Designing an antibody Fv against a cyanobacterial helix-turn-helix protein

The target is a helix-turn-helix domain protein from Cyanophyceae: MTFGVIFVKDLYKSVVNKYMGLVRLRIREYAKERGWTIKEVSERSGVVYSTLRTYARSPGLATVDVTALQKLARTFDVMMEDLIEVVEE

The starting Fv, with VH and VL each numbered sequentially: VH: EVKLQESGGGLVQPGGSLKLSCATSGFTIDRYSMYWVRQTPEKRLEWVAYISGLFGSTYYPDTVKGRFTISRDNAKNTLYLQMSRLKSEDTAMYYCARFTVDGHFDYWGQGTTVTVSS VL: DIVLTQSPSSLSASLGDTITITCHASQNIYTRLSWYQQKPGNIPKLLIYKASNLHTGVPSRFSGSGSGTGFTLTISSLQPEDIATYYCQQRSLGSLTFGGGTKLEIK

Folding the sequences together gives this model.
């Protein structure tokens, strides 16, 4: 059974609140593994380029769009938790 | 210092149940994906249960799905494996192991032996 | 599931030798391969991660290479403490598998 968008959003929010931390995304690492540029990642994933550039460059994001995470995980063929690193402030 | 220590293994008859524990210290258990990995008498290594760090999602290989349940108690820094309907092919040394985002196990417990025989 | 096939299953070598162990993946795993050493009576110990990165504290005579489906662990200047069984391991999209192991003996 697949979870709906609302359920996935609630699960993510609950996890972030529990850790009370910032999030770094491993976009550059998985792009390098495939030989893709950030622009190419944007085209393949459907995540808006400006959002993707911000996500790829940030050492710690306070918030992340769950839909963008799902698109990136599918594009890189990894689990969503493999994209996420919780970092201390 | 990171430490993992399994307990709860023993001799059990086919169809029986056991609950394994993995006491951890030196890290926050829900910040890491954790596995139960077993080593058979033939020295094969096999994963049998996984719990993700952030989301707490659980996964199992088909060989144990429906029979094994991984869980954790974050307040006690303890990982569990509930095993039911045990078969002779479940005989193994059972390890808990910490998994990292770089795709490897960086710490293992010493293991606890489960023997399933009549 | 992604099958990892290690070769050889056992190997006997002399001190000072250079040996290689291979691990073949049934499908592309990029560089998502790790190598472990398990000495008799001990737990597995990480040697190499991401195909070629040496784990902290591992002697430089150990090296790893490969990508895609073919991977190699190389041990140069073989020492007595290298007597062990060696395993490759991968994890891709919920699939985690180990190779069958390579038992190394020193004659």
């Amino acid at each position: 059974m697949t979870f709906g968008v609302i359920f996935v959003k609630d699960l993510y929010k609950s996890v972030v609140n529990k850790y009370m931390g910032l999030v770094r995304l491993r976009i550059r690492e998985y792009a390098k593994e495939r030989g893709w540029t950030i622009k190419e990642v944007s085209e393949r994933s459907g995540v808006v380029y400006s959002t993707l550039r911000t996500y790829a460059r940030s050492p710690g994001l306070a918030t992340v769009d769950v839909t963008a995470l799902q698109k990136l995980a599918r594009t890189f063929d990894v689990m969503m938790e493999d994209l996420i690193e919780v970092v201390e402030e | 210092e990171v430490k993992l220590q399994e307990s709860g293994g023993g001799l059990v008859q086919p169809g029986g149940s056991l609950k394994l524990s993995c006491a951890t210290s030196g890290f926050t258990i829900d910040r890491y994906s954790m596995y139960w990995v077993r080593q058979t008498p033939e020295k094969r290594l096999e994963w049998v249960a996984y719990i993700s760090g952030l989301f707490g999602s659980t996964y199992y290989p088909d060989t144990v799905k429906g029979r094994f349940t991984i869980s954790r108690d974050n307040a006690k820094n303890t990982l569990y494996l509930q095993m039911s309907r045990l078969k002779s092919e479940d005989t193994a040394m059972y390890y808990c192991a910490r998994f990292t985002v770089d795709g490897h196990f960086d710490y293992w417990g010493q293991g606890t032996t489960v023997t399933v025989s009549s | 599931d992604i099958v990892l096939t290690q070769s050889p299953s056992s190997l006997s070598a002399s001190l000072g030798d250079t040996i290689t162990i291979t691990c073949h993946a049934s499908q592309n795993i990029y560089t998502r391969l790790s190598w472990y050493q398990q000495k008799p009576g001990n737990i597995p110990k990480l040697l190499i991660y991401k195909a070629s990165n040496l784990h902290t504290g591992v002697p430089s005579r150990f090296s790893g290479s490969g990508s895609g489906t073919g991977f190699t662990l190389t041990i140069s200047s073989l020492q007595p403490e290298d007597i062990a069984t060696y395993y490759c391991q991968q994890r891709s999209l919920g699939s985690l598998t180990f190779g069958g192991g390579t038992k190394l003996e020193i004659k």

All structures and binding changes here come from computer prediction, and none is a lab measurement.

Problem: VH Phe55 rests against the target's Tyr12, Met80, Glu81 and Ile84. What does F55H do?

Solution: The replacement is predicted to impair binding, so the starting Fv remains the working design. The variant has no reliable pose, but histidine is probably too polar for this largely hydrophobic patch.

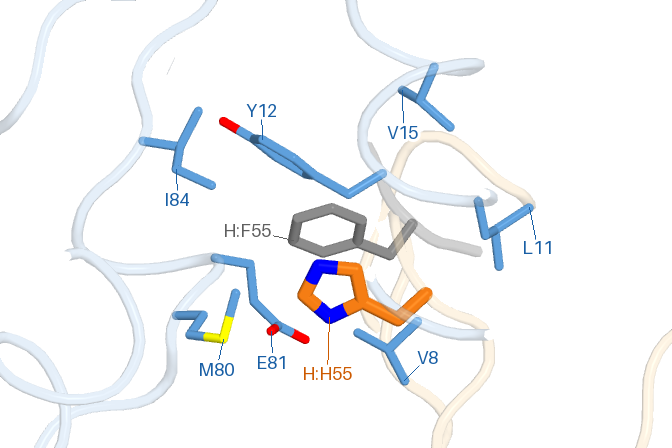
VH F55H, old side chain in gray and new in orange, with target Tyr12, Met80, Glu81 and Ile84 in blue. These views use one predicted model apiece and draw its polar contacts as dashes; the text follows the consensus of the predictions, so the two can differ.

Problem: Next to VH Phe55, VH Leu54 touches target Val15, Tyr19, Ile84 and Val86, while VH Val101 meets target Arg26. How does VH L54T+F55W+V101D fare?

Solution: Predicted binding is severely impaired, and the variant is dropped. It cannot be placed with confidence. Shrinking one hydrophobic side chain while enlarging its neighbor may spoil the fit, though the aspartate could also contribute.

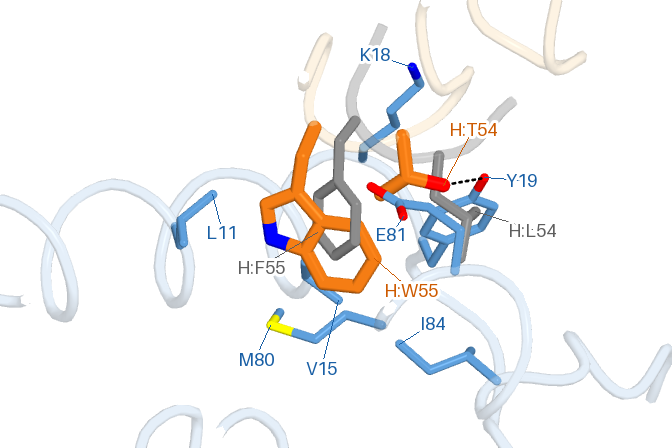
VH L54T+F55W near target Val15, Tyr19, Met80 and Ile84.

Problem: VH Val101 leans on target Arg26, and VL Gly94 grazes target Met79. What about VH V101Y + VL G94E?

Solution: Binding is predicted to stay about the same, and neither replacement is kept. In a shifted pose, VH Tyr101 still meets target Arg26 and adds a backbone hydrogen bond to target Tyr30. VL Glu94 only brushes the surface. The contacts seem to be rearranged for little net gain.

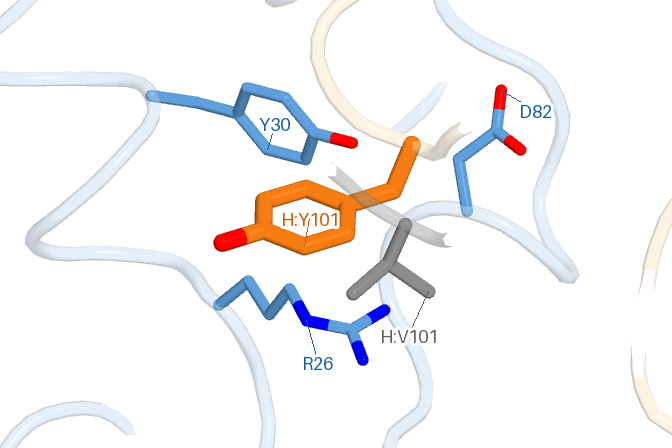
VH V101Y with target Arg26, Tyr30 and Asp82.

Problem: VH Asp30 hydrogen-bonds to target Tyr19. VL Arg32 forms a salt bridge with target Glu33 but sits near the like charge of target Arg34. What follows from VH D30W + VL R32F?

Solution: The pair is predicted to impair binding greatly and is discarded. No dependable pose emerges. The original polar contacts may be worth more than any relief from charge repulsion.

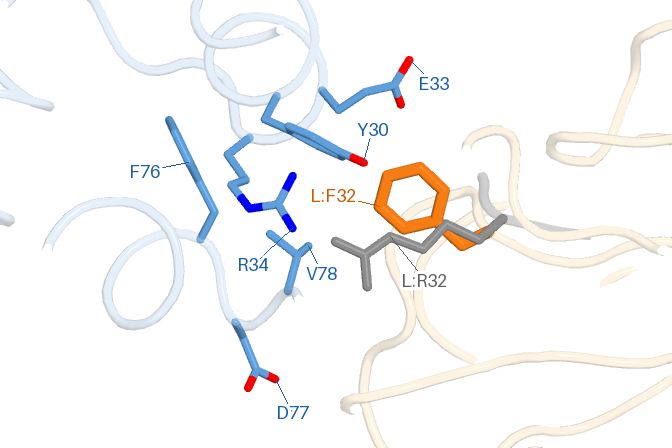
VL R32F beside target Glu33, Arg34 and Phe76.

Problem: VL Tyr30 lies against target Glu33 and Arg34, beside the salt bridge made by VL Arg32. What happens with VL Y30W+R32Y?

Solution: The working design stays, because modelled binding is much impaired. The new contacts are uncertain. Tyrosine cannot replace arginine's charge, which is one plausible cause, and tryptophan's bulk is another.

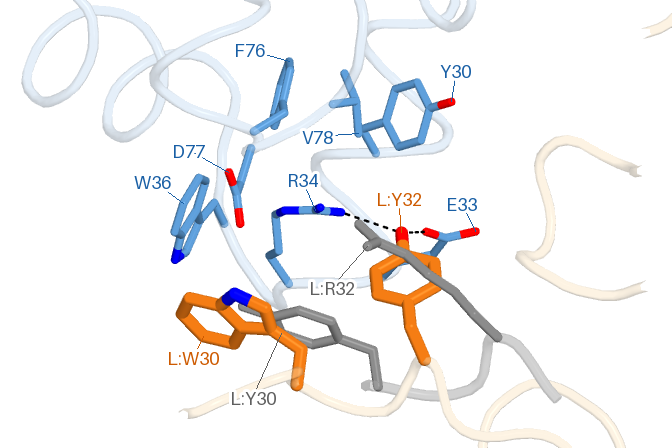
VL Y30W+R32Y near target Glu33, Arg34 and Trp36.

Problem: VH Asp30 bonds to target Tyr19, VH Phe55 covers the patch around target Met80, and VL Arg32 pairs with target Glu33. What is the effect of VH D30W+F55W + VL R32Y?

Solution: This variant is predicted to impair binding sharply and is set aside, with no trustworthy pose to inspect. Each replacement has appeared in another unfavorable combination, but never alone, so the blame cannot be divided.

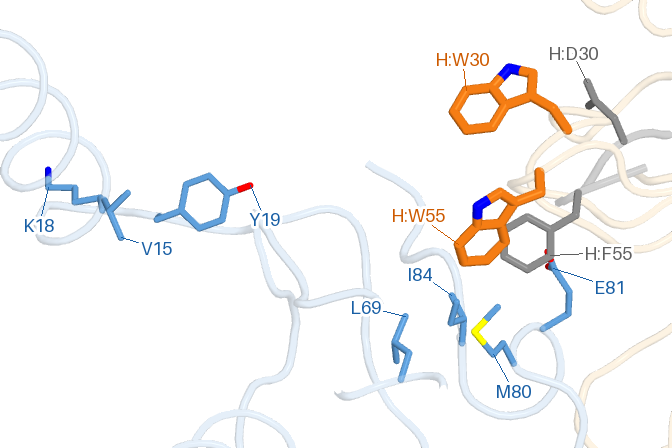
VH D30W+F55W with target Val15, Tyr19, Met80 and Ile84.

Problem: VH Arg31 touches target Tyr19 and pairs with target Glu88. VH Tyr50 and Ser52 both contact target Glu81, and the tyrosine also touches target Met79. How does VH R31L+Y50R+S52V compare?

Solution: Predicted binding is essentially unchanged, so the working design stands. The pose moves, with VH Leu31 against target Tyr19, Val86 and Glu88. VH Arg50 forms a salt bridge with target Glu81, which VH Val52 also touches. Elsewhere, VH Asp102 pairs with target Arg26, and VL gains hydrogen bonds to target Arg34 and Phe76. These gains may just offset the contacts given up.

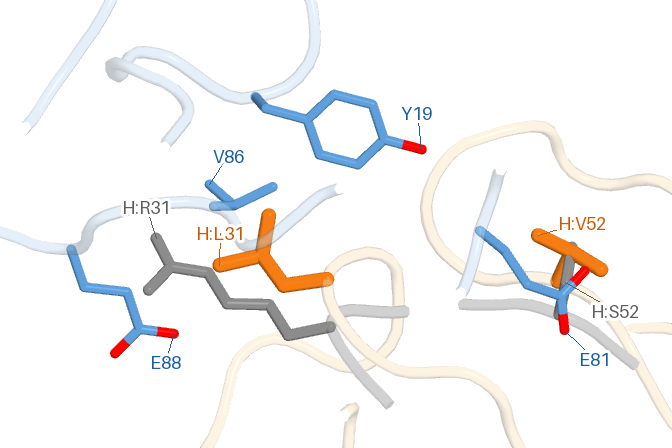
VH R31L+S52V near target Tyr19, Glu81, Val86 and Glu88.

Problem: VH Arg31 still pairs with target Glu88, and VH Val101 still rests on target Arg26. What does VH R31L+V101L do?

Solution: It is predicted to improve binding greatly and becomes the working design. In a shifted pose, VH Leu31 lies against target Tyr19 and Val86. VH Leu101 reaches target Arg26, Asp82 and Glu85, and its backbone hydrogen-bonds to that arginine.

The VH Asp102 salt bridge and the VL hydrogen bonds to target Arg34 and Phef76 appear again. The previous variant had these and VH R31L without a net benefit, which suggests that the longer reach of VH Leu101 matters, although no variant isolates it.

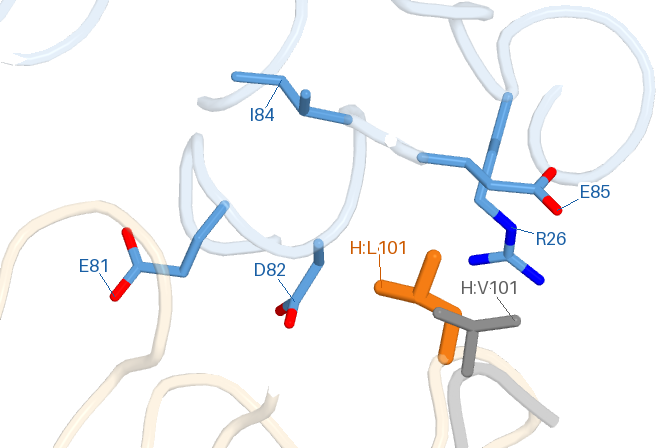
VH V101L among target Arg26, Asp82 and Glu85.

Problem: VH Asp30 now pairs with target Lys18 and hydrogen-bonds to target Tyr19. VH Tyr59 skims target Met79, and VL Ser92 has no lasting contact. What comes of VH D30M+Y59V + VL S92H?

Solution: Modelled binding improves, and all three replacements carry forward. VH Met30 settles against target Tyr12 and Val15, VL His92 hydrogen-bonds to target Asp77, and VH Val59 makes no consistent contact. The gain could come from methionine's hydrophobic packing, histidine's polar contact, or both.

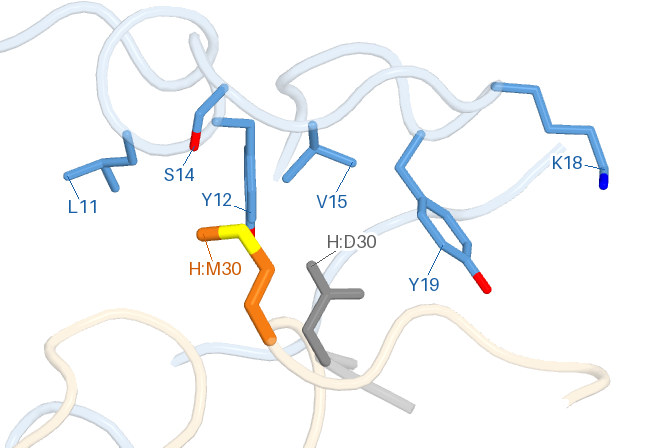
VH D30M with target Tyr12, Val15, Lys18 and Tyr19.

Problem: VH Thr28 just reaches target Tyr19, VH Leu31 sits on target Tyr12 and Tyr19, and VL Arg91 forms a salt bridge with target Asp82. How about VH T28I+L31M + VL R91N?

Solution: A large impairment of binding is predicted, and none is kept. VH Met31 preserves the packing and adds target Val86, but VH Ile28 and VL Asn91 find no stable partner. VL Arg32 also loses its hydrogen bond to the backbone of target Phe76. The missing salt bridge is the likeliest cause, since asparagine is short and uncharged.

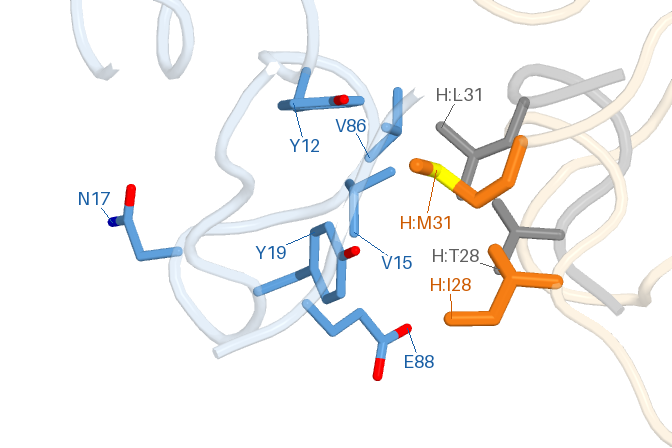
VH T28I+L31M near target Tyr12, Tyr19 and Val86.

Problem: VL Tyr30 lies along target Glu33 and Arg34, hydrogen-bonding to the latter. What does Y30L change?

Solution: Leucine is predicted to improve binding and joins the working design. It touches the same residues without the hydrogen bond, so that bond appears dispensable. The contacts alone do not explain the gain.

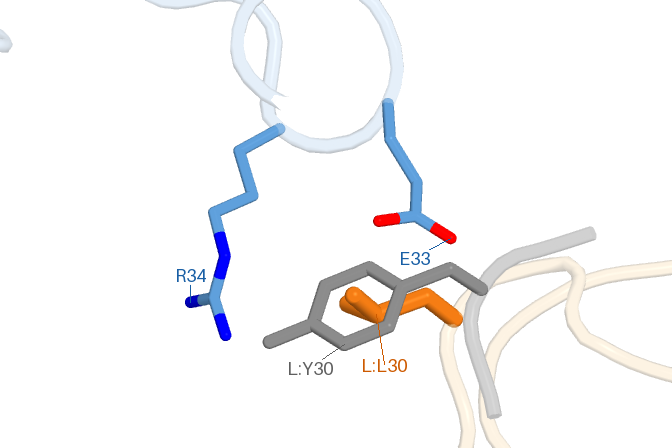
VL Y30L beside target Glu33 and Arg34.

Problem: VH Leu54 now touches target Tyr12, VH Phe55 meets target Leu11, Met80 and Glu81, and VL Leu30 rests on target Glu33 and Arg34. Where does VH L54M+F55M + VL L30E lead?

Solution: Computed binding is heavily impaired, so the working design holds. The variant's placement is unresolved. Flexible methionines may fill the hydrophobic patch less snugly, and the new glutamate may be repelled by target Glu33.

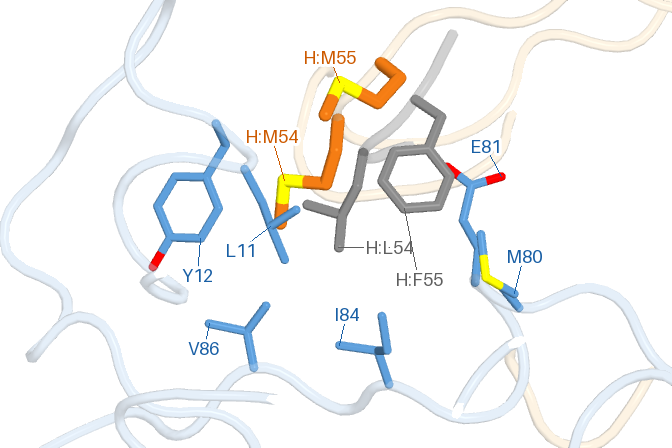
VH L54M+F55M, laid onto the earlier design's pose, with target Leu11, Tyr12, Met80 and Glu81.

Problem: VH Ser52 hydrogen-bonds to target Glu81. What happens with S52R?

Solution: Arginine is predicted to impair binding, so serine stays. The new side chain does form a salt bridge with target Glu81. However, VH Tyr50 and VL Leu93 lose contact with target Met79, and VL His92 loses its hydrogen bond to target Asp77. Making room for arginine seems to cost more than the charge pair returns.

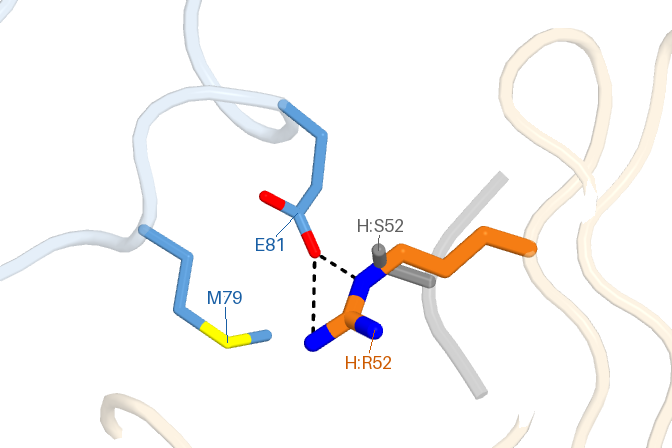
VH S52R with target Met79 and Glu81.

Problem: VH Gly53 lightly contacts target Glu81, VH Phe55 sits on target Leu11, Met80 and Glu81, and VL Leu93 covers target Val78 and Met79. How does VH G53H+F55H + VL L93V do?

Solution: The combination is predicted to impair binding strongly and is left behind. It yields no credible pose. VH F55H was unfavorable alone and probably contributes here, though the other replacements may add to the loss.

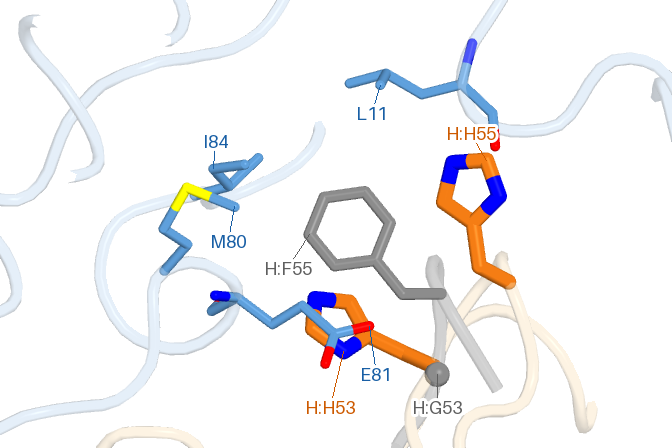
VH G53H+F55H, overlaid on the earlier design's pose, near target Leu11, Met80, Glu81 and Ile84.

Problem: VH Met30 touches target Tyr12 and Val15, VH Phe99 has no regular target partner, and VL Leu93 lies on target Val78 and Met79. What results from VH M30E+F99L + VL L93K?

Solution: Predicted binding holds roughly level, and the variant is not adopted. VH Glu30 pairs with target Lys18 and hydrogen-bonds to target Tyr19, while VH Leu99 remains unengaged. VL Lys93 keeps leucine's contacts and adds a salt bridge to target Asp77. The new charge pairs may balance the lost methionine packing.

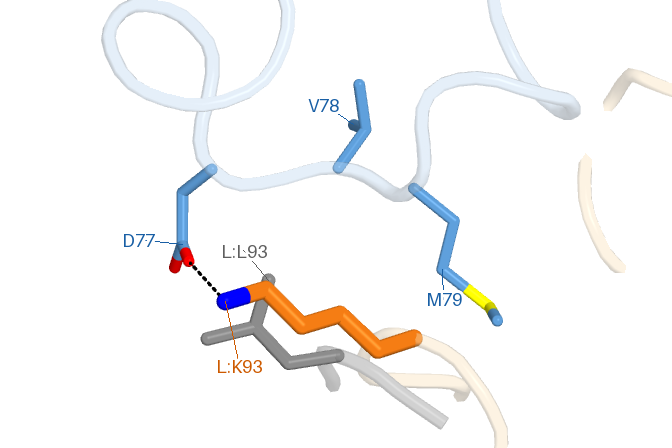
VL L93K along target Asp77, Val78 and Met79.

Problem: VH Leu54 rests against target Tyr12. What does L54Y do?

Solution: Tyrosine is predicted to impair binding severely, and leucine is retained. Without a reliable pose the cause is uncertain, but a rigid ring with a polar tip may not fit where leucine does.

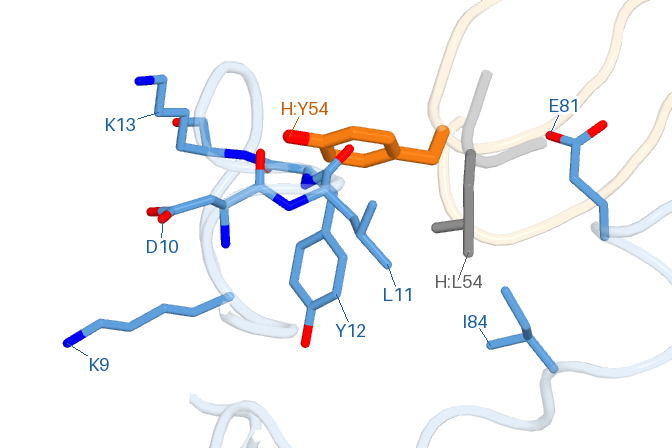
VH L54Y, placed on the earlier design's pose, with target Leu11, Tyr12, Glu81 and Ile84.

The best design overall carries VH D30M+R31L+Y59V+V101L + VL Y30L+S92H and is predicted to bind far better than the starting Fv.

Its sequence: VH: EVKLQESGGGLVQPGGSLKLSCATSGFTIMLYSMYWVRQTPEKRLEWVAYISGLFGSTVYPDTVKGRFTISRDNAKNTLYLQMSRLKSEDTAMYYCARFTLDGHFDYWGQGTTVTVSS VL: DIVLTQSPSSLSASLGDTITITCHASQNILTRLSWYQQKPGNIPKLLIYKASNLHTGVPSRFSGSGSGTGFTLTISSLQPEDIATYYCQQRHLGSLTFGGGTKLEIK

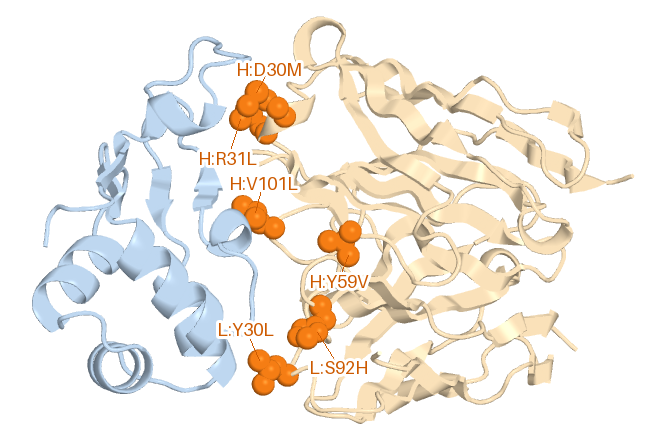
The final complex, with the target in pale blue, the binder in pale orange and the side chains that differ from the start as orange spheres.

The predictions favor hydrophobic side chains of suitable size on VH. Met30, Leu31, Leu54 and Phe55 of that chain cover the target surface that includes Leu11, Tyr12, Val15, Tyr19, Met80 and Val86. The case is clearest for VH Leu54 and Phe55, since every variant that alters either impairs predicted binding. Leucine also appears to suit VH 101 and VL 30, where it lies against charged target residues, plausibly along their carbon stems.

Around that packing, the favored design matches charges: VH Asp102 with target Arg26, VL Arg32 with target Glu33, and VL Arg91 with target Asp82. The small VH Ser52 hydrogen-bonds to target Glu81, while VL His92, VL Leu93 and VH Tyr50 hold the target loop from Asp77 to Met79.

The predictions argue directly against histidine at VH 55, tyrosine at VH 54 and arginine at VH 52. Less certainly, because the evidence comes from combined replacements, they disfavor tryptophan at VH 30, VH 55 or VL 30, and the removal of VL Arg32 or Arg91. Overall, they favor moderate hydrophobic side chains that leave neighboring contacts intact over extra bulk or an added salt bridge that disturbs them.